# Designing an antibody against a DUF732 protein

An arginine stands on a helix beside a tyrosine, close to another helix dotted with aspartates. This site belongs to our target, a DUF732 domain-containing protein from Mycolicibacterium mengxianglii. The structures and binding effects below are computed, and only experiments could confirm them.

Target: MAALLIGGCGGDEQAAADETFISDLSSDDYWRNTDRANAIDAGHAFCDAVIDLNSQGKTGVDAVSRMLGRYGLKSGPVLLKAAKTNYCPDVDLG

Starting antibody Fv: VH: EVQLQQSGAELARPGASVKLSCKASGYTFSNDIVQWVKQRPGQGLEWIGAIFPSNGHPRYIQNFKGKATLTADKSSSTAYMQLSSLASEDSAVYYCARENIFSPGGVDIYWGQGTSVTVSS VL: DIVMTQSPASLSMAIGEKVTIRCITSTDVLNQINWYQQKPGEPPKLLISEAKNLQPGVPSRFSSSGYGTDFVFTIENMLSEDVADYYCLQMFREFSTFGGGTKLEIK

Structure prediction before any mutation:
Amino acid sequence: MAALLIGGCGGDEQAAADETFISDLSSDDYWRNTDRANAIDAGHAFCDAVIDLNSQGKTGVDAVSRMLGRYGLKSGPVLLKAAKTNYCPDVDLG
Amino acid sequence: EVQLQQSGAELARPGASVKLSCKASGYTFSNDIVQWVKQRPGQGLEWIGAIFPSNGHPRYIQNFKGKATLTADKSSSTAYMQLSSLASEDSAVYYCARENIFSPGGVDIYWGQGTSVTVSS
Amino acid sequence: DIVMTQSPASLSMAIGEKVTIRCITSTDVLNQINWYQQKPGEPPKLLISEAKNLQPGVPSRFSSSGYGTDFVFTIENMLSEDVADYYCLQMFREFSTFGGGTKLEIK
């Protein structure tokens, strides 16, 4: 159950999403050794790119391809799943 | 159109600090990584580091840890690089570049015009 | 840190000749190599992204190939406007490194 906290609603929801996102990344050796803030940035950057593509009527296929290239065929999918689940669940990846 | 406008030339004394700026327009500043690159006269390109403006967290190649400090201000759409303890080897042109690390192709890779820093005794 | 070995450091070519520049990485970077052109007094210009993707407006005489650790950049039929410095950049994961550069001149 996601708790809505008075006085910090948007910030608390983001912090909770970040905690879950980082937890989802913990299965991967690269992400466990990556600066926490840098990993969160990468997740948001991925979601922002897909949202932008979707706003153009395109799927997220090109952003996914770049994610796999940028972070590798093992660590990329881990970031992709964590970011979609926690930051942009409604996007169309293709 | 995407534009990165860098601050003007700097003349500084050894031991001083300078703060360079890189103002962005034509895109959502917080969405992309801003990179910084050094080029000494007649020399190659050196990658310094990068910052995501969304949270202001930088990363640096080892050679520039302690020398460069990267920050970003979302309200002014401006990224900054401070160079500390200036020495003659810091005399260079410094470029900022914007990259959306997940967008296709280089359409999302744009460079500023460069800022010349001269350190003179 | 990923070490980038770019060769040759300089190259003199006649108009119409084929230019070949190589970039070797110390570790596997998949397709995460960009190629830049830089003319005097100008910022670098991206020519090719992700090892093979020619940027809009870049002439088709430019191309590149490679994957993993070995990358090749080619200019077919060199023209005088191709005189410039050329750099590979790896951008795998969080840190990037430039190759040492290749100065391309007219013979």

Antibody residues are marked heavy or light and numbered sequentially along each chain; all others are the target's. Each round is compared with the baseline, the best design so far.

## Round 1: light F92S

Problem: Light F92, in CDR-L3, rests against R70, Y71 and G72. Does F92S qualify as a predicted improvement?

Solution: It doesn't; predicted binding falls sharply. No reliable pose emerges, probably because serine cannot cover the surface the ring does.

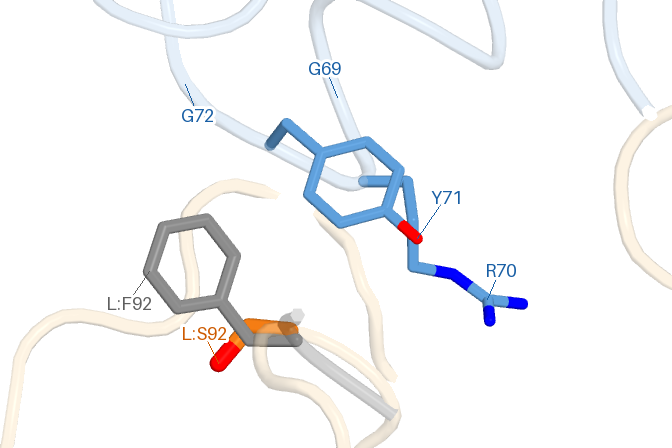
Light F92S overlaid on the baseline pose near G69, R70, Y71 and G72, with the old side chain gray, the new orange and the target blue. In every panel, a dashed line is a polar contact in that particular model; the text follows the consensus of the predictions, so the two can differ.

## Round 2: heavy F52W and R59I

Problem: In CDR-H2, heavy F52 contacts D41 and A45, while heavy R59 hydrogen-bonds to N38 and salt-bridges D41. With F52W and R59I, is predicted binding stronger or weaker?

Solution: Much weaker, with no dependable pose. Added bulk or the lost positive charge could be responsible.

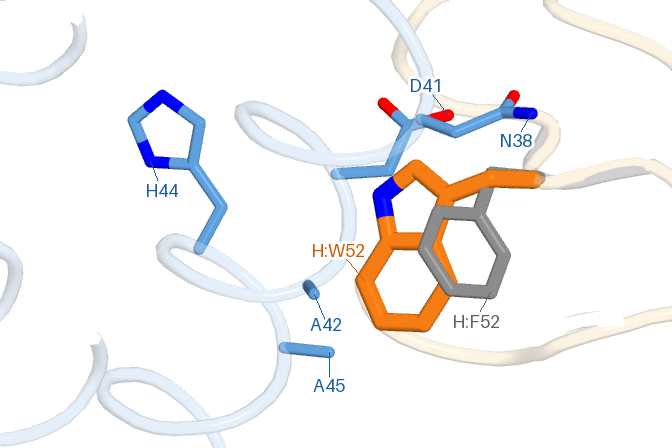
Heavy F52W overlaid on the baseline pose near D41 and A45.

## Round 3: heavy H57S and F102W

Problem: Heavy H57 (CDR-H2) touches A37, and heavy F102 (CDR-H3) nestles among A45, F46, M67 and Y71. Which way do H57S and F102W move predicted binding?

Solution: Steeply downward, and the placement becomes uncertain. Serine may be too small, tryptophan too large, or both.

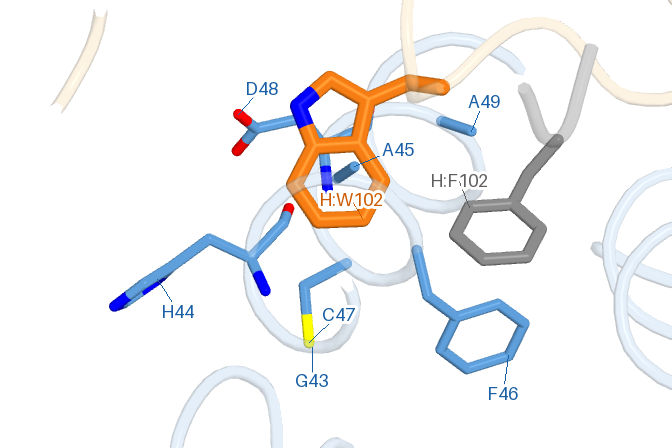
Heavy F102W overlaid on the baseline pose near A45, F46 and A49.

## Round 4: heavy S103T

Problem: Heavy S103, in CDR-H3, makes a backbone hydrogen bond to R66. Does S103T compromise predicted binding?

Solution: No, it is about intact. The bond survives, plausibly because it does not depend on the side chain. The baseline stays.

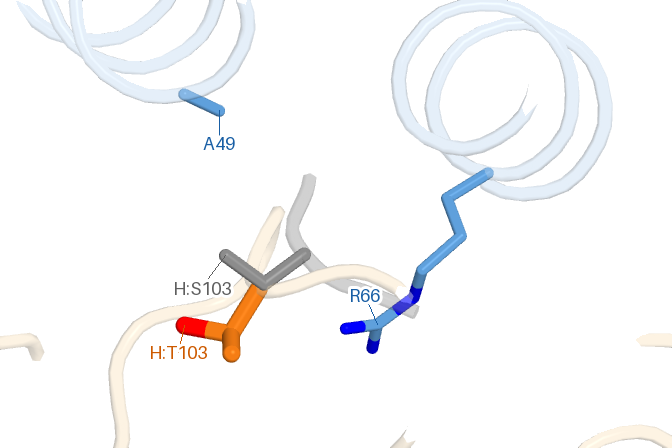
Heavy S103T near A49 and R66.

## Round 5: light F92Q

Problem: Light F92Q puts a polar side chain where the ring meets R70, Y71 and G72. Does it count as a predicted gain?

Solution: No, predicted binding drops heavily, without a reliable pose. Glutamine is longer than serine yet also fails, suggesting that a flat, nonpolar face matters.

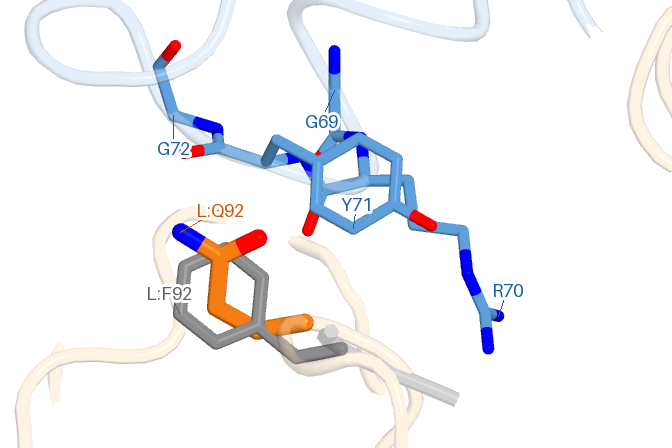
Light F92Q near R70, Y71 and G72.

## Round 6: heavy R59H and I101M

Problem: Heavy R59 engages N38 and D41; heavy I101 (CDR-H3) leans on R70 and makes a backbone hydrogen bond to R66. Do R59H and I101M strengthen or weaken predicted binding?

Solution: They weaken it greatly, leaving the pose unresolved. Histidine is shorter than arginine and mostly neutral, so losing the salt bridge is a plausible cause, though methionine may contribute.

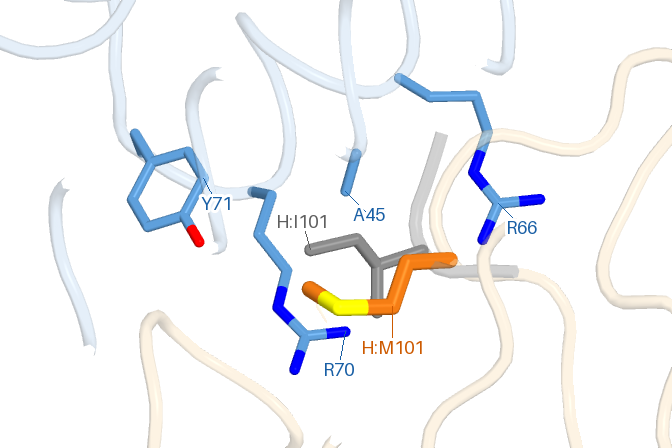
Heavy I101M near R66, R70 and Y71.

## Round 7: heavy S54M

Problem: Heavy S54, in CDR-H2, has no lasting target contact. In which direction does S54M shift predicted binding?

Solution: Far downward, with no trustworthy pose. The contacts do not explain this.

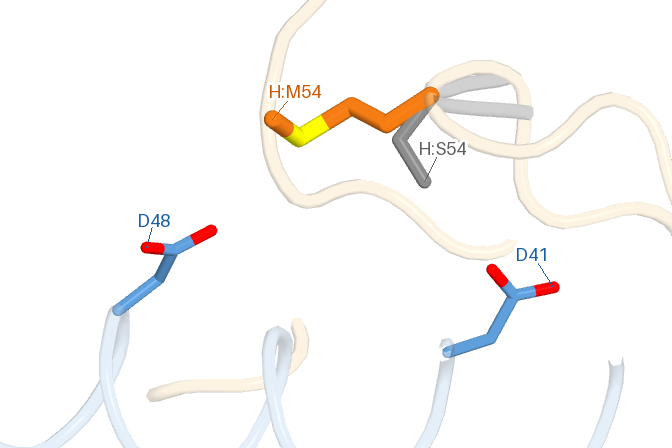
Heavy S54M overlaid on the baseline pose near D41 and D48.

## Round 8: heavy N100A and I101F

Problem: In CDR-H3, heavy N100 and I101 both make backbone hydrogen bonds to R66, and I101 touches R70. Do N100A and I101F harm predicted binding?

Solution: No, it holds about level, and the baseline stays. Both bonds disappear, as do heavy R59's contacts with N38, but the new ring lies against R70 and Y71 and may compensate.

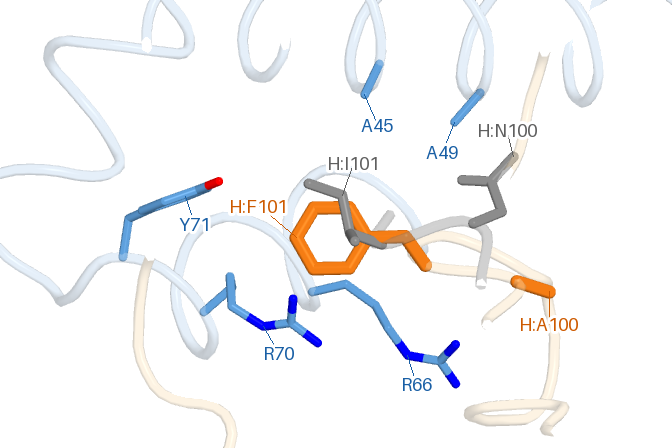
Heavy N100A and I101F near R66, R70 and Y71.

## Round 9: heavy S54Y

Problem: Heavy S54Y replaces the noncontacting serine with an aromatic ring. Does it qualify as a predicted improvement?

Solution: It doesn't; predicted binding falls a long way, and no convincing pose appears. With methionine also failing, bulk may crowd this spot or disturb the loop.

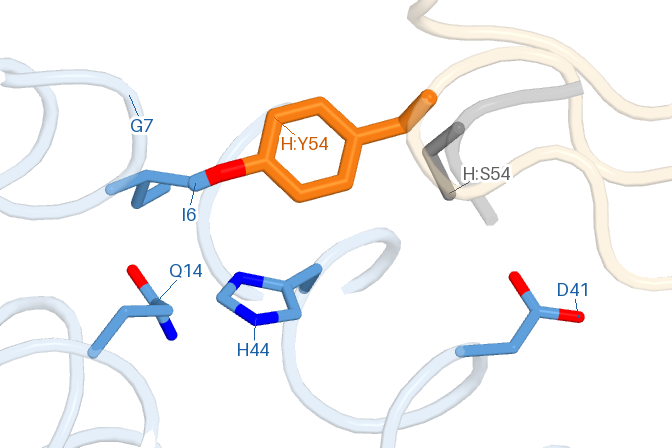
Heavy S54Y near D41 and H44.

## Round 10: heavy F52R

Problem: Heavy F52 lies against D41 and A45. With F52R, is predicted binding stronger or weaker?

Solution: Stronger, and this variant becomes the baseline. Arginine hydrogen-bonds to Y71, and its positive charge probably suits the acidic neighborhood better than a nonpolar ring does.

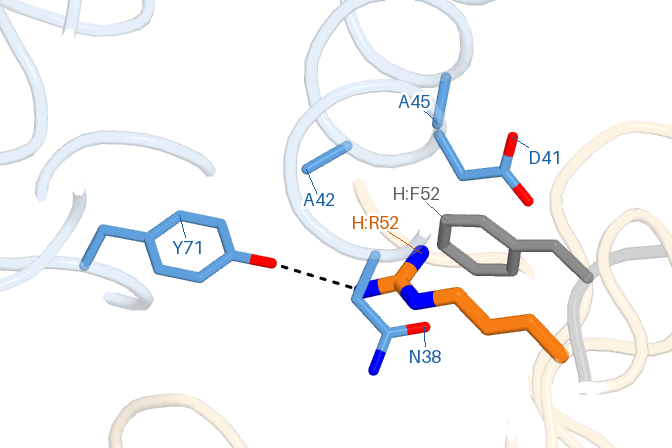
Heavy F52R near D41, A45 and Y71.

## Round 11: light L30D and A51I

Problem: Light L30 (CDR-L1) rests on G69 and G72; light A51 (CDR-L2) makes no consistent contact. Which way do L30D and A51I move predicted binding?

Solution: Upward, so both join the baseline. The aspartate only grazes the glycines, and the isoleucine stays off the target. Heavy R52 gains contact with A45 and heavy H57 hydrogen-bonds to N38, while R70 loses its bonds to heavy E99 and light Q32. The interface may settle differently, but neither substitution can be credited alone.

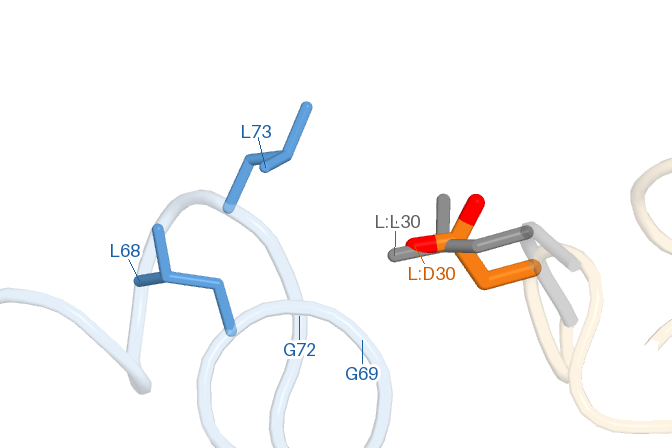
Light L30D near G69 and G72.

## Round 12: heavy P104T and light R93A

Problem: Heavy P104 (CDR-H3) brushes D62. Light R93 (CDR-L3) lies against Y30 and Y71 and hydrogen-bonds to S75 and the backbones of R70 and Y71. Do P104T and R93A compromise predicted binding?

Solution: Yes, severely. Threonine packs against D62, and alanine keeps both tyrosine contacts and backbone bonding to R70, but the hydrogen bonds to Y71 and S75 vanish. That loss is a likely cause, though removing proline may also loosen CDR-H3.

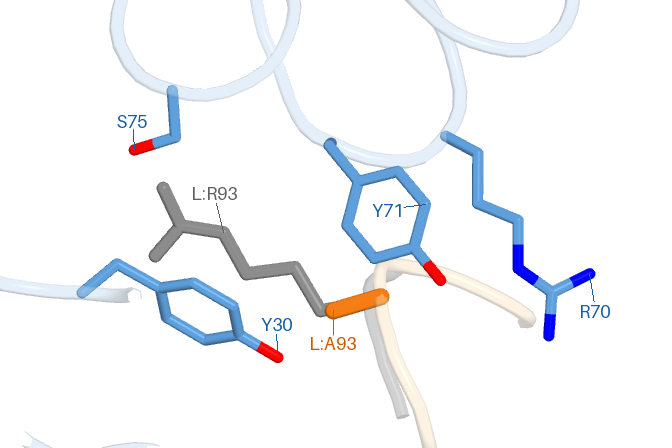
Light R93A near Y30, R70, Y71 and S75.

## Round 13: light M91Y

Problem: Light M91, in CDR-L3, now scarcely reaches R70. Does M91Y count as a predicted gain?

Solution: No, predicted binding drops sharply despite a backbone hydrogen bond to R70. The contacts offer no explanation; the ring might crowd neighboring loops.

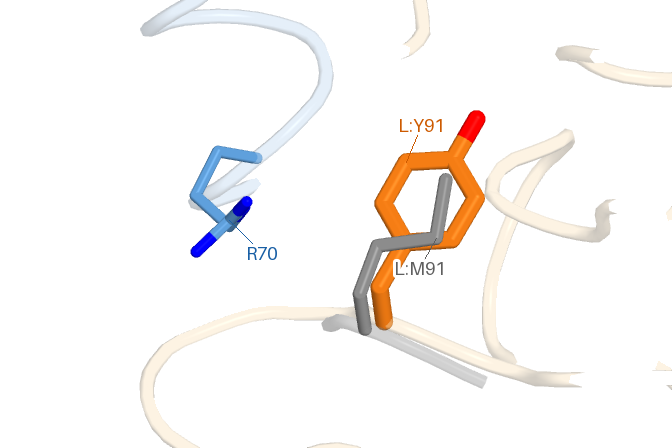
Light M91Y near R70.

## Round 14: light Q32T

Problem: Light Q32, in CDR-L1, presses against G69 and R70. Does Q32T make predicted binding stronger or weaker?

Solution: Much weaker. Threonine hardly reaches either residue and is probably too short, even though heavy E99 regains its salt bridge with R70.

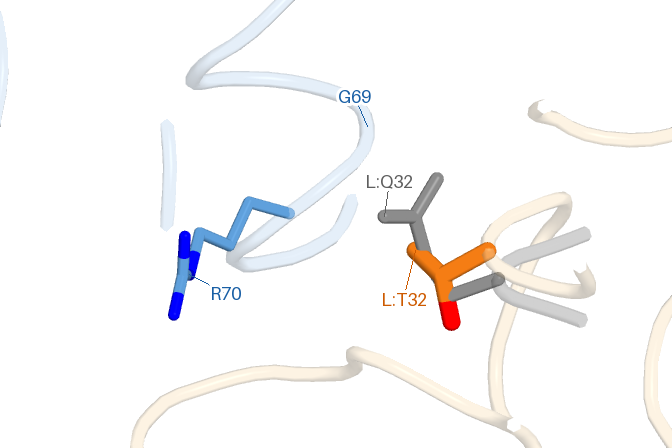
Light Q32T near G69 and R70.

## Round 15: heavy S103T

Problem: In the current baseline, heavy S103 only skims R66. In which direction does S103T shift predicted binding here?

Solution: Neither; it is about equal, and the baseline stays. Threonine's contact is just as faint, so its extra methyl group probably matters little.

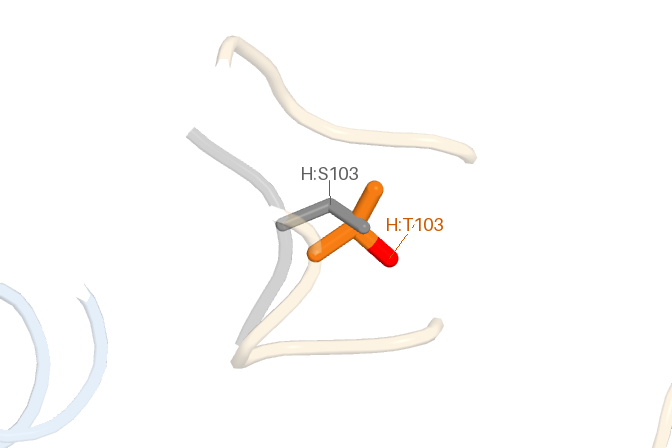
Heavy S103T, with no target residue close enough to draw.

## What the target wants

The best design carries heavy F52R with light L30D and A51I. It is predicted to bind far better than the start, with moderate confidence in its interface.

Final design: VH: EVQLQQSGAELARPGASVKLSCKASGYTFSNDIVQWVKQRPGQGLEWIGAIRPSNGHPRYIQNFKGKATLTADKSSSTAYMQLSSLASEDSAVYYCARENIFSPGGVDIYWGQGTSVTVSS VL: DIVMTQSPASLSMAIGEKVTIRCITSTDVDNQINWYQQKPGEPPKLLISEIKNLQPGVPSRFSSSGYGTDFVFTIENMLSEDVADYYCLQMFREFSTFGGGTKLEIK

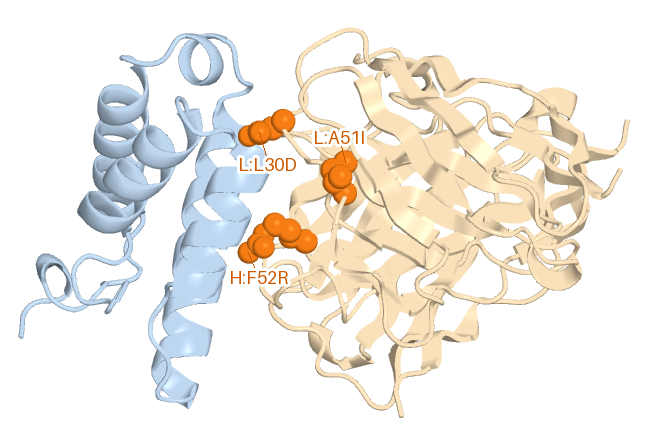
The whole complex, with the target pale blue, the antibody pale orange and the changed side chains as orange spheres.

Along the acidic helix, the predictions favor long, positive side chains. In the final model, heavy R52 salt-bridges D41 and D48, and heavy R59 also pairs with D41. Heavy H57 and light E94 hydrogen-bond to N38, while heavy F102 packs against A49.

Around G69 to G72, they favor an aromatic ring at light 92, glutamine's reach at light 32 and, less certainly, arginine's hydrogen bonds at light 93. Heavy 103 tolerates serine or threonine, and heavy 100 and 101 tolerate alanine and phenylalanine together.

The predictions argue against polar replacements for light F92, shortening light Q32, and bulk at heavy 54 or light 91. Replacing heavy H57, R59 or F102 also looks risky, although each is changed only alongside another substitution.